Q: What are the starting sequences, and how does the design sit?

A: The target is bacterial thioredoxin: MATVEVTAENFNDTVREGTVLLDFWAEWCGPCKQFGPTFEAASEQHPDITFGKIDTEAEGELAQSFQIMSIPTLMIFRDGIRIYESAGALPPAALEDLITQAKALDMDEVRRKIAEQEAQN

The starting minibinder is: EELIEVYRRVGPNYYVILLVYRDRRGRYRAILEVYPRDGEMYISVEFIFRDGRADYEEMLENYLRRNRDLFDYLFGR

In silico complex, binder last:
């Protein structure tokens, strides 16, 4: 209901700003069927966050570009920066806690660390 | 579909079981289940296969390594 379909065409615009959670899934995936309802329920509890679903069968090249090897895979972006990735159908309490941590993350600190790494390369 | 291989790894506060199935068409499915030490299955995931048989033990080790931070958070390692 509150989730949106994410494809290679809208991916960059989708993750560019704000907090974005992505669920990489496939119709044949049993654990994905367990996680889907949890992800959708969270989308209704957090209207300030974008919840996107990526069908790895329809978007194979996009999934390959992120080296998705198992599903469901959850990715979290803040302002276009991937801050989290894990594979596994999470229980609702674990997903809610990750959302809380993602929203509390100090993005000025994250950007400063990224800039330091790029200066060293 | 038939269960043909099982792999297990045990940590201090959790354990994992990788279950490998083969269907009647000879296609493989690999499902990993993660359990807290004293409870019900907590996390499950299914691996993506492109070329049939794989080194399942290596897949298990790679999964655990890539998701170490999640497990440390959830299970207190």

Every structure and binding outcome here is a prediction from modelled complexes, not a measurement. Binder S44, E46 and I48 make backbone hydrogen bonds with target A89, I71 and M69, respectively. Alongside this strand and loop, the binder's helix lies against target E85 to A87, L90 and D97. Each variant is compared with the parent sequence, the best design so far.

Q: Binder I43 rests on target G88 and L90, and binder L70 on target S86 and L90. True or false: I43V with L70F would boost affinity.

A: False; predicted affinity stays level, so the parent stays. V43 loses target L90, while F70 adds target Y84 and binder Y73 gains a hydrogen bond to target Q101. The gains and loss may offset each other.

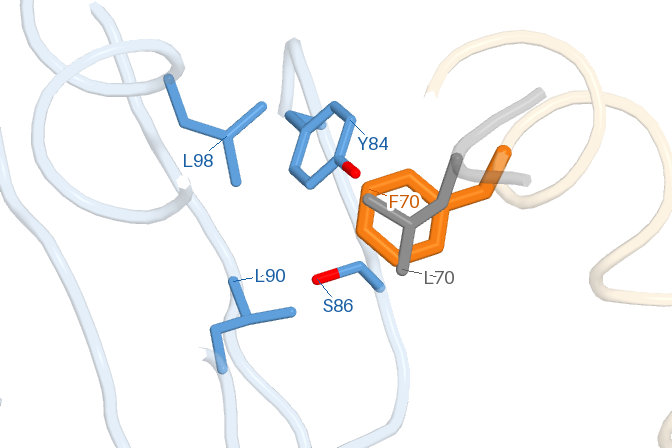
L70F near target Y84, S86, L90 and L98, with the old side chain gray, the new one orange and target residues blue. In every panel, a dashed line is a polar contact in that particular model; some don't hold up in repeat predictions, and the text doesn't count them.

Q: Binder Y42 touches target P91, and I48 nestles among target W28, I68, M69 and I71. Does Y42S with I48A improve or worsen binding?

A: It greatly worsens predicted binding and is dropped. No reliable bound arrangement emerges. Shrinking both side chains probably removes too much hydrophobic contact, though their shares cannot be separated.

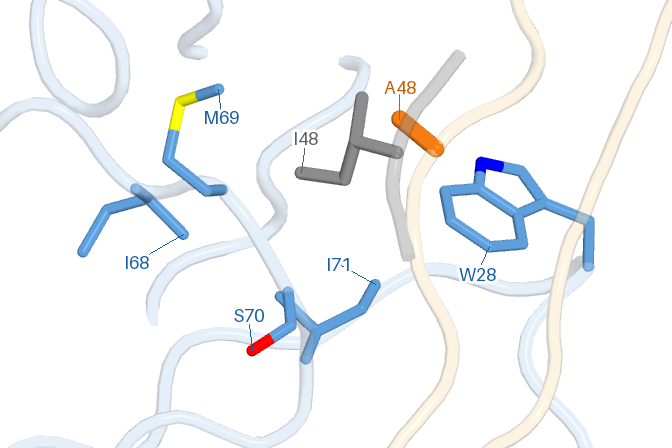
I48A beside target W28 and I68 to I71.

Q: Binder E46 lies against target W28, C29 and P31 and hydrogen-bonds to the G30 backbone. F47 touches target S70. Does E46K with F47M improve complementarity?

A: No, modelled binding worsens sharply, and the parent stays. The variant cannot be placed with confidence. Lysine reverses the charge and cannot accept a backbone hydrogen bond as glutamate can, a plausible cause, although F47M may contribute.

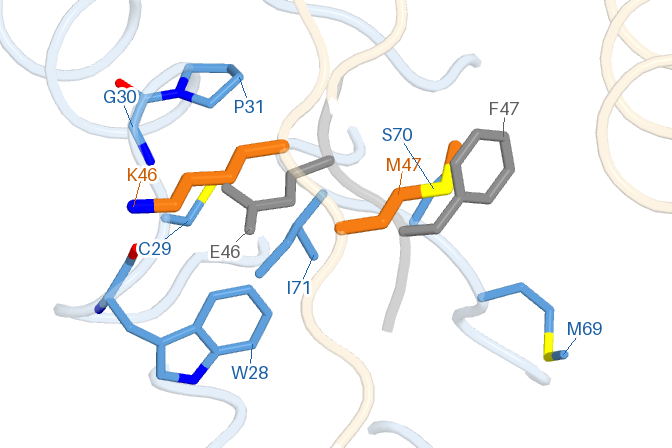
E46K and F47M overlaid on the parent's pose, near target W28 to P31 and M69 to I71.

Q: Binder F49, in a loop, has no stable target contact. Is F49P expected to enhance or reduce affinity?

A: It is expected to enhance it, and this becomes the parent sequence. P49 takes over contact with target W28 from I48, and binder Y73 hydrogen-bonds to target Q101. Proline's ring may both fit against the tryptophan and stiffen the loop.

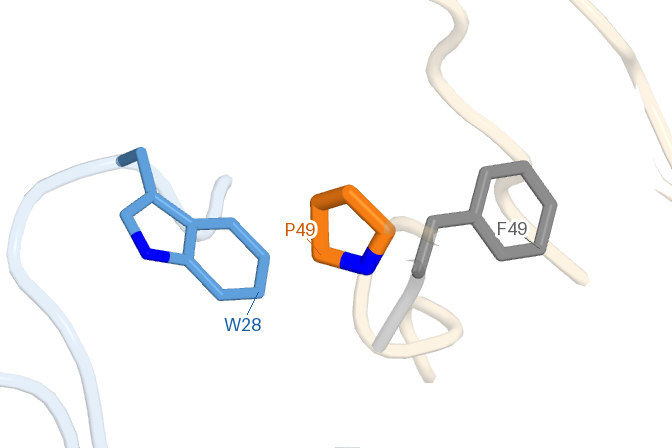
F49P beside target W28.

Q: Binder R29 hydrogen-bonds to the backbone of target W28, and E46 to that of target G30. Does R29L with E46H compromise binding?

A: Yes, predicted binding weakens, so neither is kept. H46 preserves the packing and the backbone pairing with target I71, but both bonds you mention vanish, as do the binder helix's bonds from R66 and N67 to the target. Those losses likely outweigh added packing on target W28 and A94.

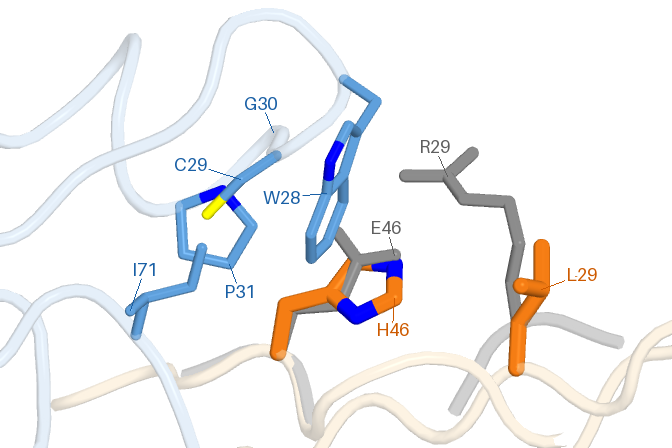
E46H and R29L near target W28 to P31 and I71.

Q: Binder S44 touches target P31 and hydrogen-bonds to Q34, while F47 sits on target S70. True or false: S44K with F47P would boost affinity.

A: False; predicted affinity falls steeply, with no dependable pose, and the parent stays. Proline lacks a backbone NH and may distort the binding strand, while lysine may fit poorly beside target P31. Either could be responsible.

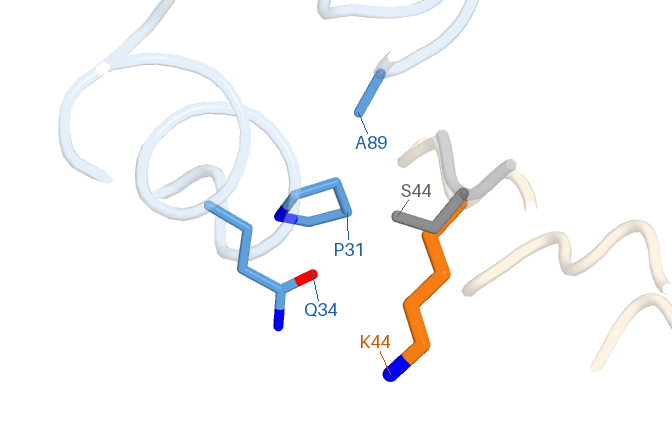
S44K near target P31, Q34 and A89.

Q: Binder Y42 rests on target P91, and L60 has no lasting target contact. Can you tell me whether Y42I with L60V improves or worsens binding?

A: It improves predicted binding, and both mutations carry forward. I42 only grazes target A89 and P91, and V60 stays off the target. Binder I48 trades target I68 for W28, and Y73 loses its bond to target Q101. These contacts do not explain the gain.

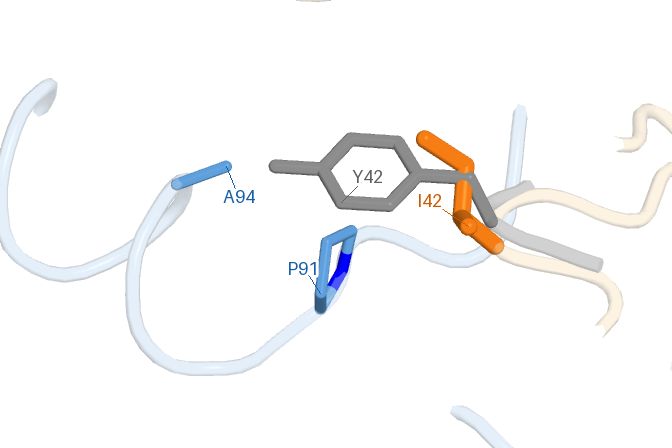
Y42I near target P91 and A94.

Q: Binder Y73 packs against and hydrogen-bonds to target D97, while P36 makes no steady contact. Does P36D with Y73M improve complementarity?

A: Yes, modelled binding improves, giving a new parent sequence. M73 gives up the hydrogen bond but lies across target A94, D97 and L98. Flexible, nonpolar methionine plausibly suits this helix face, although D36, still off the target, could help indirectly.

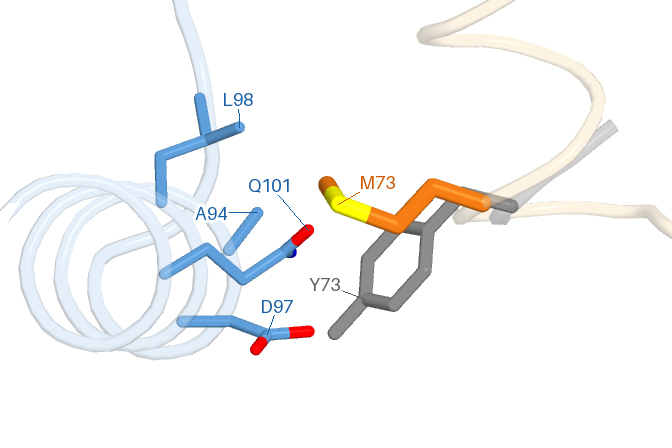
Y73M near target A94, D97, L98 and Q101.

Q: Binder F47 touches target S70, and R66 now leans on target M69. Is F47Y with R66K expected to enhance or reduce affinity?

A: Neither is expected, so the parent stays. Y47 keeps the S70 contact, while K66 no longer holds on to the target. The extra hydroxyl seems tolerated, and the M69 contact may matter little.

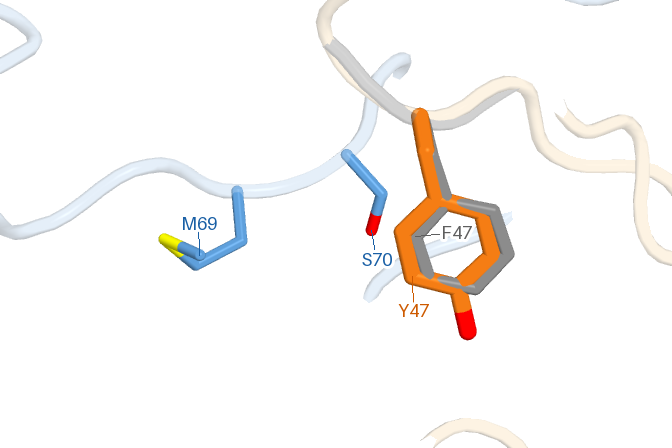
F47Y beside target M69 and S70.

Q: Binder R29 bonds to the target W28 backbone, and I43 rests on target G88. Does R29I with I43T compromise binding?

A: No, it roughly matches the parent in the predictions and is not adopted. I29 loses its contact, T43 hydrogen-bonds to the target A89 backbone, and binder S44 loses its bond to target Q34. R29's bond looks dispensable here, which points tentatively to E46H in the earlier decline.

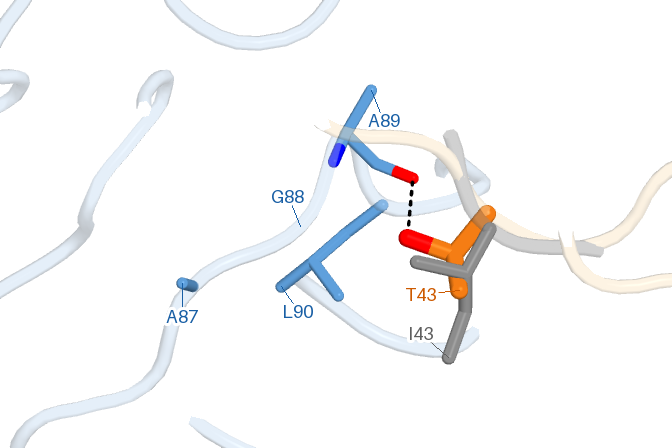
I43T near target A87 to L90.

Q: Binder M73 covers target A94, D97 and L98, and L74 just brushes A94. True or false: M73I with L74I would boost affinity.

A: False; computed affinity stays level, and the parent stands. I73 only skims target D97, L98 and Q101, while I74 settles onto target A94. One nonpolar contact may be compensating for another.

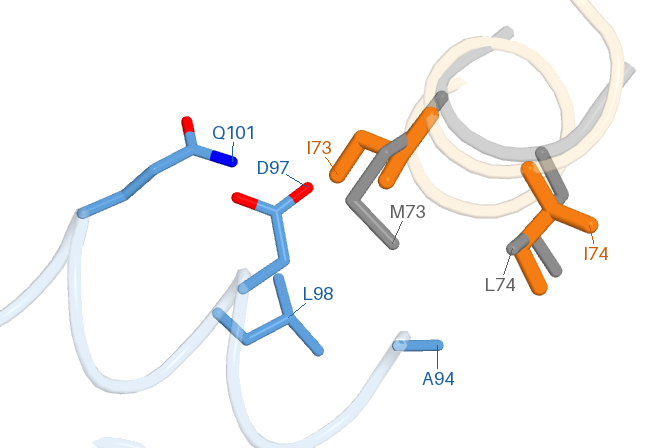
M73I and L74I near target A94, D97, L98 and Q101.

Q: Binder I42 touches target P91, and S44 hydrogen-bonds to target Q34. Does I42M with S44E improve or worsen binding?

A: Neither; it looks neutral in the predictions and is set aside. M42 lightly touches target A89 to P91. E44 loses the Q34 bond but keeps its contact with target P31 and its backbone pairing with A89, suggesting these matter more than serine's hydroxyl.

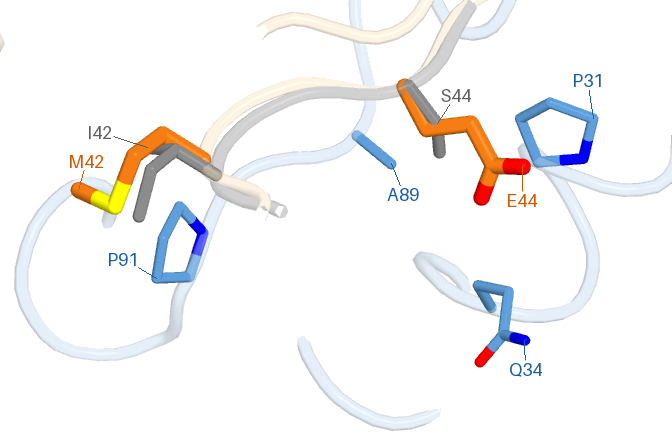
S44E and I42M near target P31, Q34, A89 and P91.

Q: Binder L70 sits against target S86 and L90. Does L70Q improve complementarity?

A: No, predicted binding worsens, so leucine stays. Q70 keeps both contacts and even adds a hydrogen bond to target S86. That probably fails to repay the cost of burying a polar amide beside target L90.

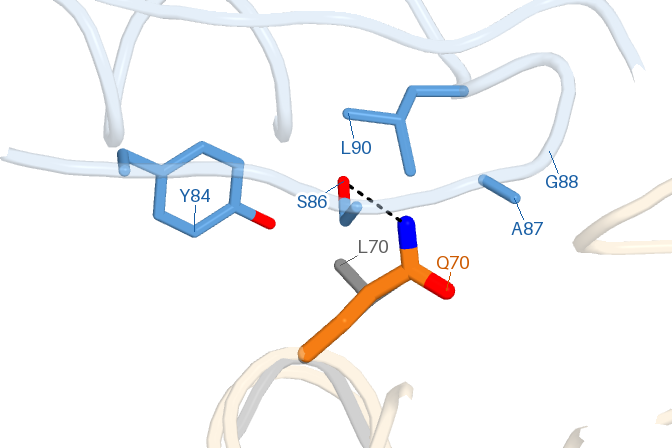
L70Q near target Y84, S86, A87, G88 and L90.

Q: Binder Y63 packs against target A87 and hydrogen-bonds to its backbone, and R66 touches target M69. Is Y63D with R66W expected to enhance or reduce affinity?

A: It is expected to reduce it greatly, and is rejected. No trustworthy pose remains. Aspartate is short and would bring negative charge near target E85, while tryptophan may crowd the interface. Since lysine was tolerated at 66, merely losing arginine is an unlikely cause.

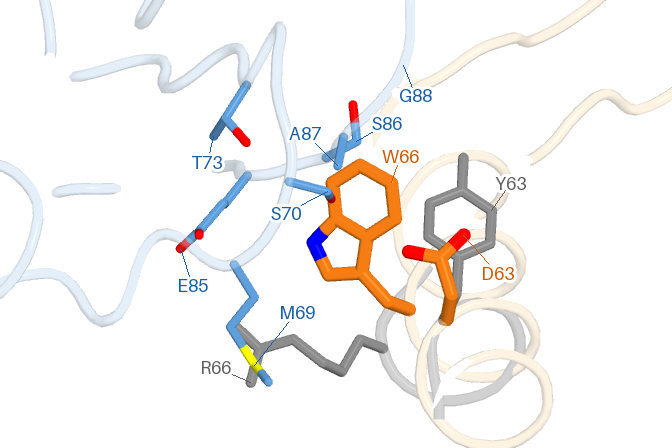
R66W and Y63D overlaid on the parent's pose, near target M69, S70, T73 and E85 to G88.

Q: Binder N67 hydrogen-bonds to the target A87 backbone, and L74 grazes target A94. Does N67Q with L74K compromise binding?

A: Yes, severely in the predictions, so the parent stays. Binder Q67 keeps the bond and adds one to target S86, and K74 brushes target I83, Y84 and L98. However, binder L70 loses target S86 and L90, and I42 loses target P91. The longer polar side chains may displace the helix from its hydrophobic seat.

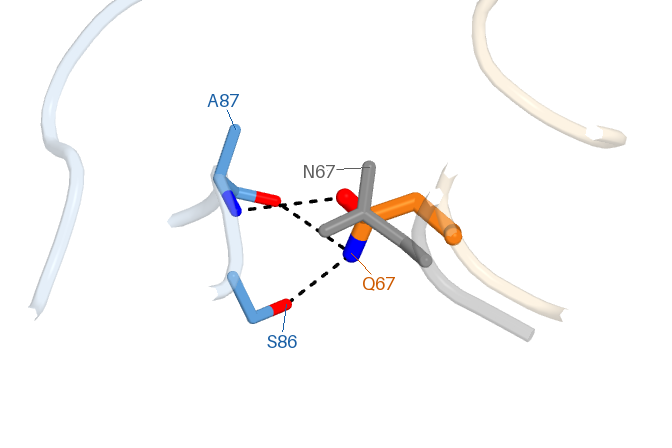
N67Q beside target S86 and A87.

Q: Binder L70 still rests on target S86 and L90. True or false: L70F alone would boost affinity.

A: False; predicted affinity drops sharply, and it is not kept. F70 retains both contacts, but binder M73 loses target A94, a small change for so large a drop. L70F was neutral alongside I43V in a design that still had Y73, so room for the ring may depend on its neighbours.

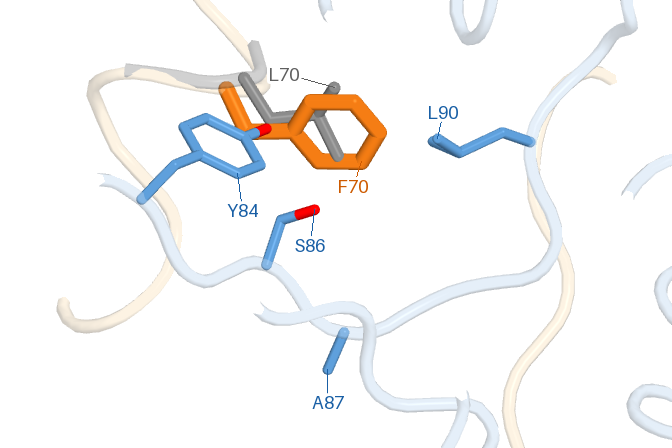
L70F near target Y84, S86, A87 and L90.

Q: Which design is best overall?

A: The one carrying P36D, Y42I, F49P, L60V and Y73M. It is predicted to bind far better than the start, with a confidently modelled interface: EELIEVYRRVGPNYYVILLVYRDRRGRYRAILEVYDRDGEMIISVEFIPRDGRADYEEMVENYLRRNRDLFDMLFGR

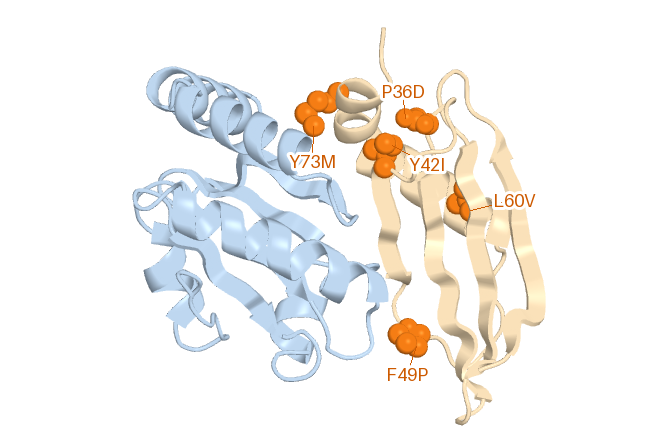
The final complex, with the target pale blue, the binder pale orange and changed side chains as orange spheres.

Q: What does this target want from a binder?

A: The predictions favor backbone pairing from binder positions 44, 46 and 48 to target A89, I71 and M69, with V45 packed between them. They favor glutamate at 46 for the target G30 backbone, an aromatic ring at 47, and I48 and P49 against target W28. On the helix, they favor Y63 and N67 bonding to target A87, leucine at 70 against target L90, and nonpolar residues at 73 and 74 facing target A94 and L98. Binder positions 29, 42, 43, 44 and 66 tolerate some substitutions.

They disfavor glutamine at 70, and phenylalanine there in the final background. With less certainty, because these mutations came in pairs, they argue against proline within the strand, lysine at 44, 46 or 74, histidine at 46, and shrinking 48 or 63. An added hydrogen bond does not seem to make up for lost hydrophobic fit.